The target was a GTP cyclohydrolase from Bacteroidota, possibly a single domain of it, with the sequence: MAFIFPKTLEECFKQIDGFWHDSIKVKVKQWTEDEFSGKAHHGFGMWLRNNWQLWGGSRLSKYFNNLGIFHPDDMSGIILDSYHRYLTGKEIKLEEQINFYQEYWRNANEQNKKK

The starting binder was a nanobody of 121 residues: QVQLVETGGGSVQAGDSLTLSCAASERISSIIVLGWYRQVPGKEREPVAALAVRTDRTNYADSVEGRFTISRDNAKNTMYLRMSSLKPEDTAVYYCAALVFNEDIFAYEYWGQGTQVTVSS

The two are predicted to dock like this:
């Protein structure tokens, strides 16, 4: 059976669920969202950025591009935060996450120009 | 720390089969994804096969699908790449890799040192 690469955020959750043993999920649930995403950024997050793009992940990057997210670090950040919310039974609030990153970059650029 | 050691490389003729082994220094139950990669000199390392350890789901590069099979033996802490119908373009250094759970940085990818496979026409 072929390894299915995700095309949407919901498919990302199902794939991550298939990767992790329950003991890992138990540990991750004990962390806050910020603790999990911070710990995972350079490890699991890096793996997601590289391998889901290499094996058909271009459809996943198009999914995020259509939502207005263009930086791979922001894409993996949304996946990691959203997965933690999914695992802990919280609302994903995807549009709020997207707006945060878009506003962050706009605000950072405007602040630098006003100086 | 996870150490990975590839064995089983060598020189064969086109059409032959070869099985690579990758022994892990620790139990593979902490491994999330097992993988084989290859690199031809002057080119980027490319994925060949991957196995999600929890589900045993596999994925293959288009160029090797139907010819190569990734598998594992938990009792021996060993992953395999069975390569059949080998072609000269399969000539490369083959690396095994493991994405391993780590409580401090969540996960990290470890790599073997590589084993040469040479396929003569």
């Amino acid at each position: 059976m072929a390894f299915i690469f995700p095309k949407t955020l919901e498919e990302c959750f199902k794939q991550i669920d298939g990767f992790w043993h329950d003991s890992i999920k138990v540990k991750v649930k004990q962390w806050t969202e910020d603790e999990f995403s911070g710990k995972a950024h350079h490890g699991f997050g890096m793996w997601l950025r590289n391998n889901w793009q290499l094996w058909g992940g271009s459809r996943l990057s198009k999914y995020f591009n259509n939502l207005g997210i263009f930086h791979p670090d922001d894409m993996s950040g949304i996946i990691l935060d959203s997965y933690h919310r999914y695992l802990t039974g919280k609302e994903i609030k995807l549009e709020e996450q997207i707006n945060f990153y878009q506003e962050y970059w706009r605000n950072a650029n405007e602040q630098n120009k006003k100086k | 720390q996870v150490q990975l050691v590839e064995t089983g490389g060598g020189s064969v003729q086109a059409g032959d089969s070869l099985t690579l082994s990758c022994a892990a220094s620790e139990r593979i139950s902490s491994i999330i994804v097992l993988g084989w990669y290859r690199q031809v000199p002057g080119k980027e390392r490319e994925p060949v096969a991957a196995l999600a350890v929890r589900t045993d789901r596999t994925n293959y590069a288009d160029s090797v699908e139907g010819r190569f099979t990734i598998s594992r033996d938990n009792a021996k802490n060993t992953m395999y790449l069975r390569m059949s119908s080998l072609k000269p373009e399969d000539t490369a250094v083959y690396y095994c890799a493991a994405l391993v759970f780590n409580e401090d940085i969540f996960a990290y990818e470890y790599w073997g040192q590589g084993t040469q496979v040479t396929v003569s026409s």

The site was largely helical and rich in aromatic side chains, including the target's Phe19, Trp20, Phe44 and Trp47, and was bordered by lysines and the N-terminal segment. Residues are numbered sequentially along each chain, not by an antibody scheme. Mutated residues belong to the binder, and the residues they contact belong to the target. None of these binders was made or assayed, so every structure and outcome is a prediction.

## Variant 1: positions 50 and 101

Alanine 50 to methionine was combined with phenylalanine 101 to serine. Ala50, in CDR2, had only grazed Trp55, while Phe101, in CDR3, had packed against Ile24, Lys27 and Trp31. The variant scored below the starting design and could not be placed reliably on the target. Losing the ring or crowding position 50 might each have been responsible.

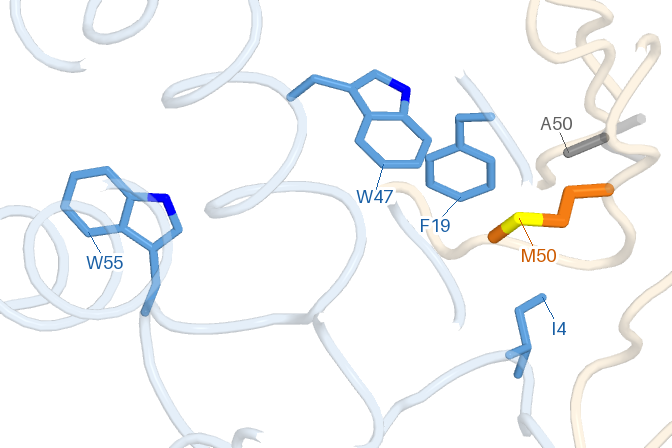
Alanine 50 to methionine near the target's Trp47 and Trp55, with the old side chain gray, the new one orange and target residues blue. These views use one predicted model apiece and draw its polar contacts as dashes; the discussion ignores those that don't recur across predictions.

## Variant 2: position 107

In CDR3, alanine 107 to valine enlarged a residue that rested on Phe44. It came out behind in the prediction, with no dependable binding mode. There was probably too little room for a branched side chain.

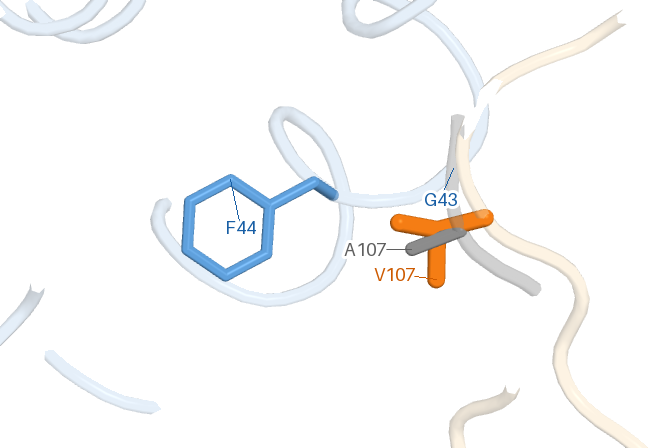
Alanine 107 to valine beside the target's Gly43 and Phe44.

## Variant 3: position 57

Arginine 57 to tyrosine altered a CDR2 residue in faint contact with Phe3 and Gln15. The prediction was essentially unchanged, and the arginine stayed. Tyrosine packed against Met1 and Phe3, but this extra contact with the chain's end apparently added little.

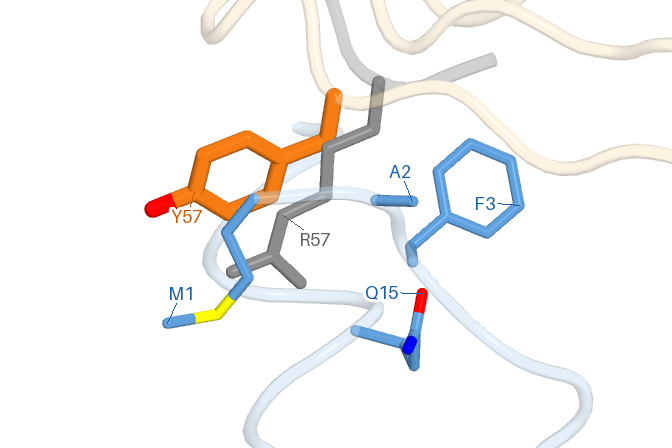
Arginine 57 to tyrosine near the target's Met1, Phe3 and Gln15.

## Variant 4: positions 58 and 106

Threonine 58 to arginine was paired with phenylalanine 106 to methionine. Thr58, in CDR2, had hydrogen-bonded to the backbone of Met1 and Phe3. Phe106, in CDR3, had sat among Trp20, Ile24, Val28, Trp31, Phe36, Lys39, Ala40 and Phe44. The pair scored below the running best and left the pose uncertain. A flexible methionine may have filled that hydrophobic pocket poorly, although neither mutation was tried alone.

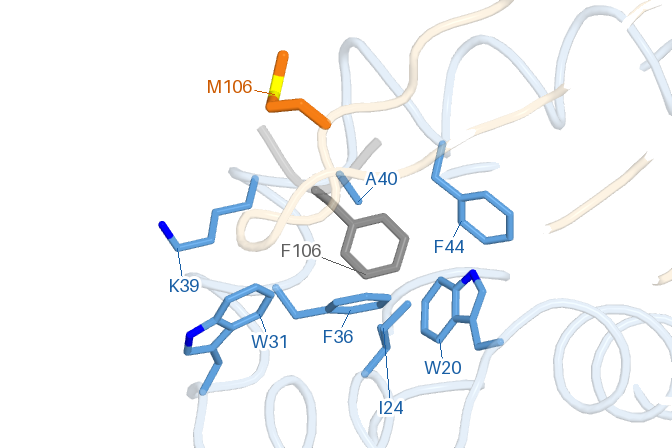
Phenylalanine 106 to methionine among the target's Trp20, Trp31, Phe36 and Phe44.

## Variant 5: position 54

Arginine 54 to phenylalanine replaced a CDR2 side chain that hydrogen-bonded to the backbone of Asp17 and Trp20 and packed along Gly18 to His21, close to the like charge of Lys25. The variant scored about level and was not kept. The ring lay against Trp20, His21 and Ile24, while other contacts shifted. Nonpolar packing and relief from repulsion may have offset the loss of arginine's hydrogen bonds.

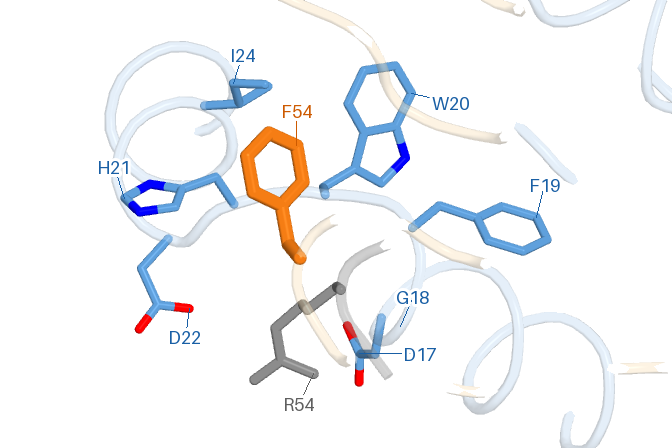
Arginine 54 to phenylalanine beside the target's Asp17, Trp20, His21 and Ile24.

## Variant 6: positions 32 and 99

Isoleucine 32 to valine in CDR1 accompanied leucine 99 to isoleucine in CDR3. Ile32 had leaned on Phe19 and Ile24, and Leu99 on Phe44 and Trp47. Together the mutations came out behind in the prediction, and no trustworthy complex emerged. Both preserved hydrophobicity, which suggested that shape mattered at one or both positions.

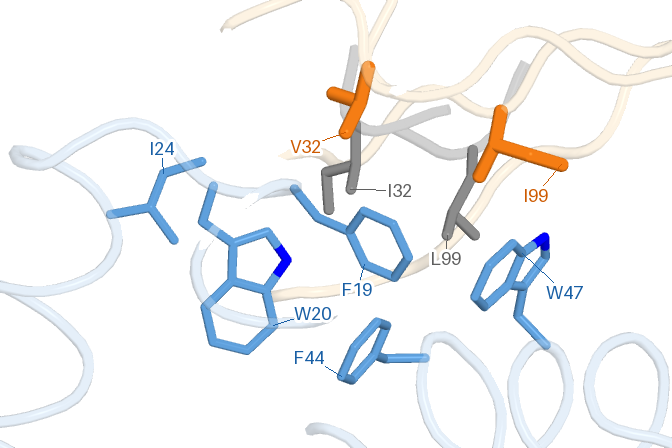
Isoleucine 32 to valine and leucine 99 to isoleucine near the target's Phe19, Ile24, Phe44 and Trp47.

## Variant 7: positions 58 and 105

Threonine 58 to proline was introduced with isoleucine 105 to arginine. Thr58 had bonded to the target's N-terminal backbone, whereas Ile105, in CDR3, had merely brushed Lys39, Ala40 and Gly43. This variant scored above the starting design and became the running best. Pro58 held no consistent contact and Arg105 only skimmed Lys39, Ala40 and His42, so the contacts did not explain the gain. Proline may have stiffened the chain, or arginine suited an exposed position, but their effects were not separated.

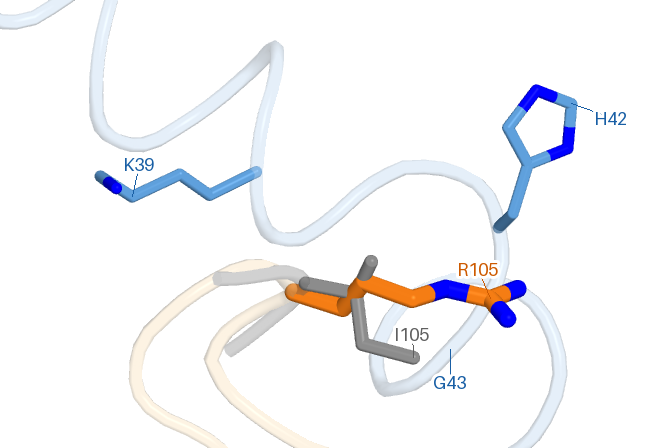
Isoleucine 105 to arginine near the target's Lys39, His42 and Gly43.

## Variant 8: position 101

Phenylalanine 101 to tyrosine added a hydroxyl to a ring that now packed against Trp20 and Ile24. The mutation came out ahead in the prediction and was carried forward. Tyrosine kept the same partners, while the binder's Arg57 gained packing on Phe3 and its Phe106 lost contact with Lys39. The hydroxyl may have suited a partly exposed edge, though no new hydrogen bond accounted for the result.

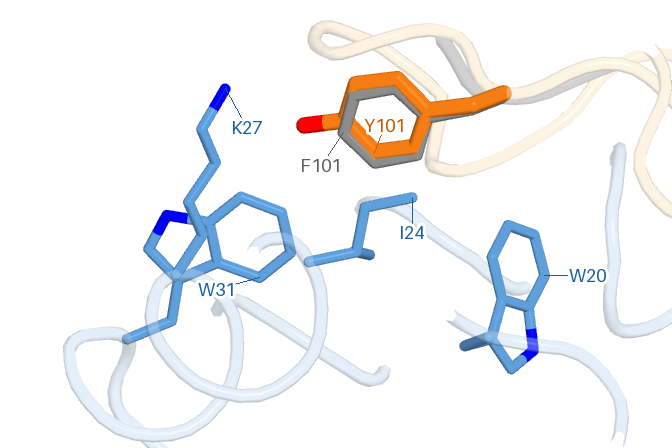
Phenylalanine 101 to tyrosine beside the target's Trp20 and Ile24.

## Variant 9: position 55

Threonine 55 to valine exchanged a hydroxyl for a methyl group on a CDR2 residue that scarcely reached Gly18. Scoring above the running best, this variant replaced it. Valine packed on Gly18, the binder's Arg54 gained packing on Trp20, and its Ala107 formed a backbone hydrogen bond with Phe44. Glycine leaves the backbone open to close approach, and a nonpolar group probably covered it better.

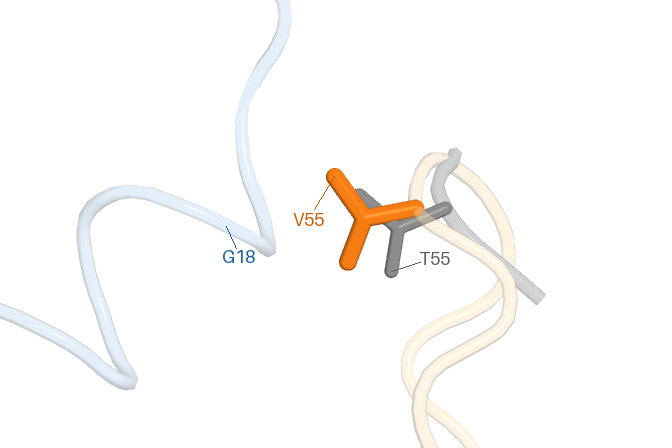
Threonine 55 to valine beside the target's Gly18.

## Variant 10: position 107

Alanine 107 to arginine put a long, charged side chain where alanine had packed against Trp20 and Phe44 and bonded to the Phe44 backbone. The design fell far behind in the prediction. Arg107 found no stable partner, and the binder's Arg54 and Tyr101 both lost their packing on Trp20, although its Asp104 gained a salt bridge with Lys27. As with valine, the space seemed too tight for the larger residue.

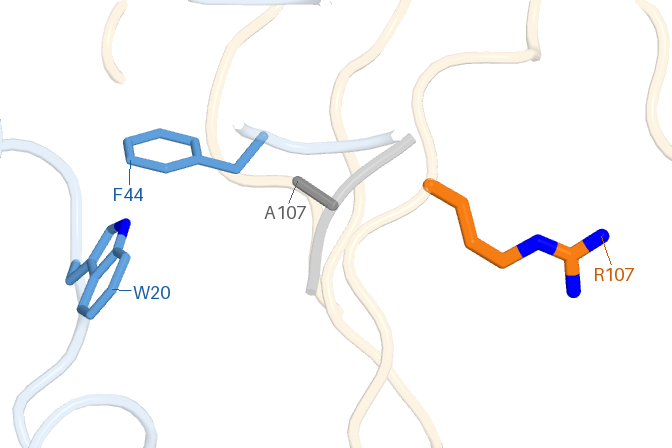
Alanine 107 to arginine near the target's Trp20 and Phe44.

## Variant 11: position 105

Arginine 105 to tyrosine changed a residue lying loosely over Lys39, Ala40 and His42 to Phe44. The two designs scored about the same, so arginine was retained. Tyrosine touched nearly the same surface just as lightly, suggesting a tolerant position on the rim.

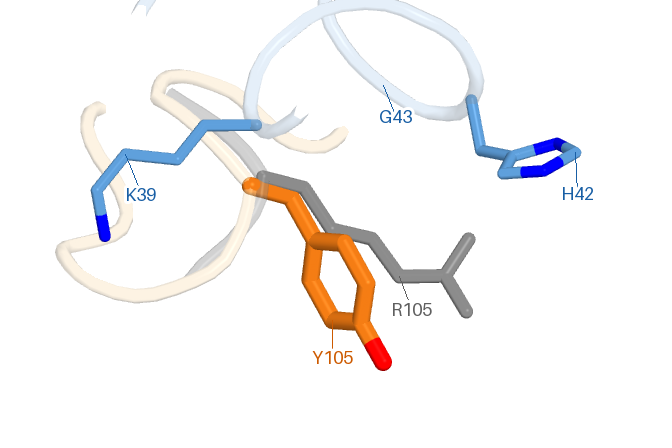
Arginine 105 to tyrosine near the target's Lys39, His42 and Gly43.

## Variant 12: position 103

Glutamate 103 to aspartate shortened a CDR3 side chain that formed a salt bridge with Lys27. The prediction hardly moved, and glutamate remained. Aspartate made only marginal contact with Lys27 and Lys39. The bridge was probably worth little, as is common for ion pairs exposed to water.

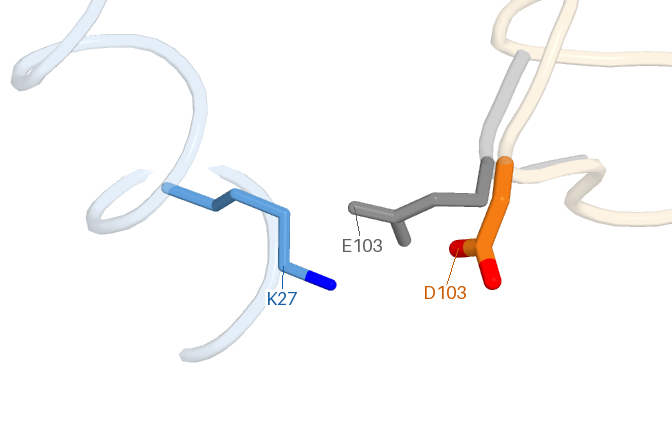
Glutamate 103 to aspartate near the target's Lys27.

## Variant 13: position 32

Isoleucine 32 to tyrosine enlarged a residue now packed against Phe19 and Trp20. The variant scored far below the running best. Tyrosine reached Trp20 and Ile24 but left Phe19. The binder's Tyr101 and Ala107 lost contact with Trp20, and its Arg54 lost a hydrogen bond to the Gly18 backbone. The bulky ring appeared to displace its neighbours.

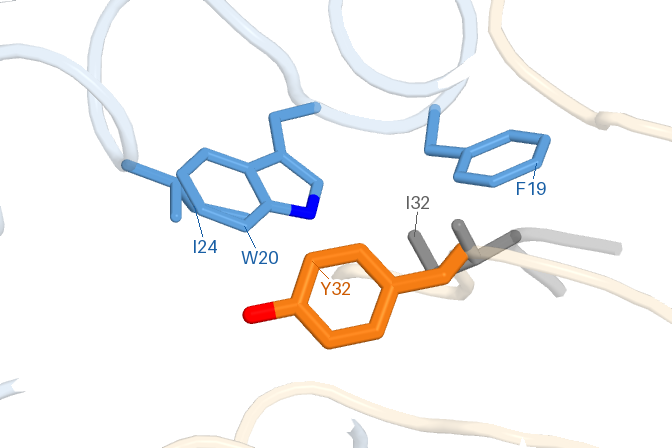
Isoleucine 32 to tyrosine near the target's Phe19, Trp20 and Ile24.

## Variant 14: position 109

Glutamate 109 to leucine removed a CDR3 carboxylate that hydrogen-bonded to Trp47, against which the side chain also packed. Leucine came out behind in the prediction. It packed on Met46 and Trp47 but could not accept a hydrogen bond, and the backbone bonds from the binder's Tyr60 to Phe3 and Ala107 to Phe44 disappeared. Glutamate had probably helped to hold the binder in register.

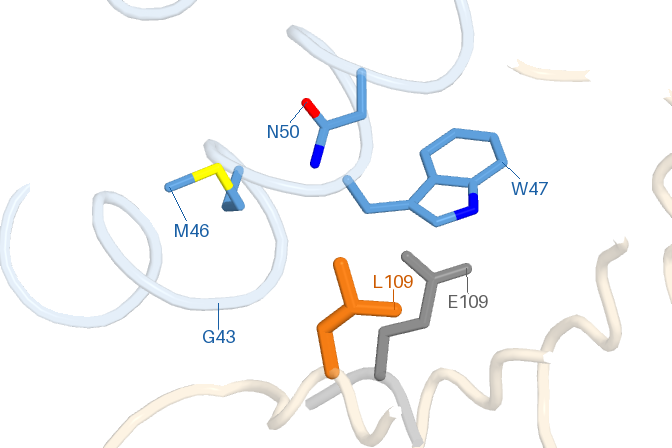
Glutamate 109 to leucine beside the target's Met46 and Trp47.

## Variant 15: position 101

Tyrosine 101 to methionine substituted a flexible chain for the ring lying on Trp20 and Ile24. This mutation scored far below the running best. Methionine kept both partners and added Phe44, yet the binder's Ile32, Arg54 and Ala107 all lost their packing on Trp20. A rigid ring may have been needed to organize that cluster, consistent with the earlier serine-containing variant.

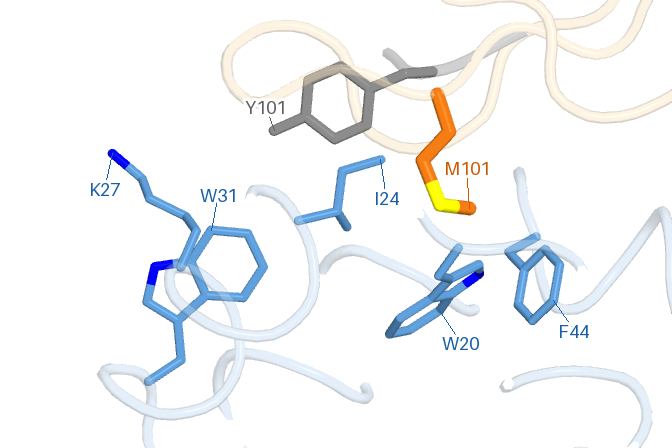
Tyrosine 101 to methionine near the target's Trp20, Ile24 and Phe44.

## Variant 16: position 32

Isoleucine 32 to asparagine placed a polar amide where isoleucine had packed against Phe19 and Trp20. The variant came out ahead in the prediction and was kept. Asn32 hydrogen-bonded to the Phe19 backbone while still packing on Trp20, and the binder's Leu99 also reached Trp20. Hydrogen bonds from the binder's Arg54 to Gly18 and Ala107 to Phe44 were lost. A compact amide could plausibly satisfy the backbone, as isoleucine and valine could not, without tyrosine's bulk.

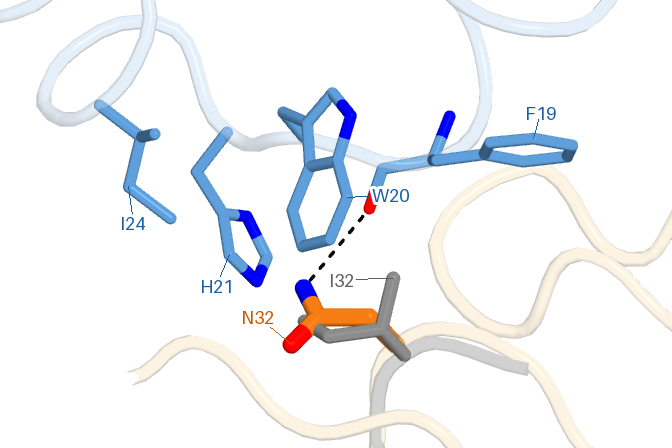
Isoleucine 32 to asparagine beside the target's Phe19 and Trp20.

## The final design

The best design overall carried Asn32, Val55, Pro58, Tyr101 and Arg105. It scored far above the starting design, with a confidently predicted interface.

Its sequence was: QVQLVETGGGSVQAGDSLTLSCAASERISSINVLGWYRQVPGKEREPVAALAVRVDRPNYADSVEGRFTISRDNAKNTMYLRMSSLKPEDTAVYYCAALVYNEDRFAYEYWGQGTQVTVSS

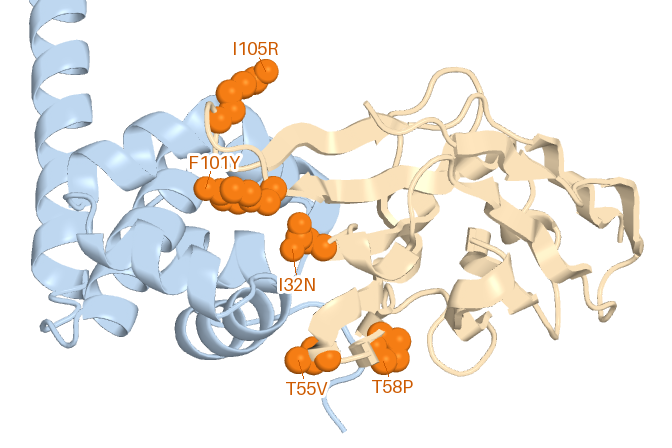
The final complex, with the target pale blue, the binder pale orange and the side chains that differ from the start as orange spheres.

## What the target asked of a binder

The predictions favored close packing around the target's Trp20 and Phe44. On the binder, this meant an aromatic ring at 101, preferably tyrosine, and a small alanine at 107. Phe106 filled the hydrophobic pocket and Leu99 spanned Trp20, Phe44 and Trp47, although neither was varied alone. Around this core, the predictions favored asparagine at 32 for the Phe19 backbone, valine at 55 over Gly18, and a hydrogen-bonding glutamate at 109 for Trp47. Pro58 and Arg105 were supported only as a pair.

Binder positions 54, 57, 103 and 105 tolerated the alternatives tried. The changes to avoid, according to the predictions, were added bulk at 107, a large ring at 32, loss of the ring at 101 and a purely nonpolar residue at 109. The largest computed losses all coincided with binder residues losing their packing on the target's Trp20.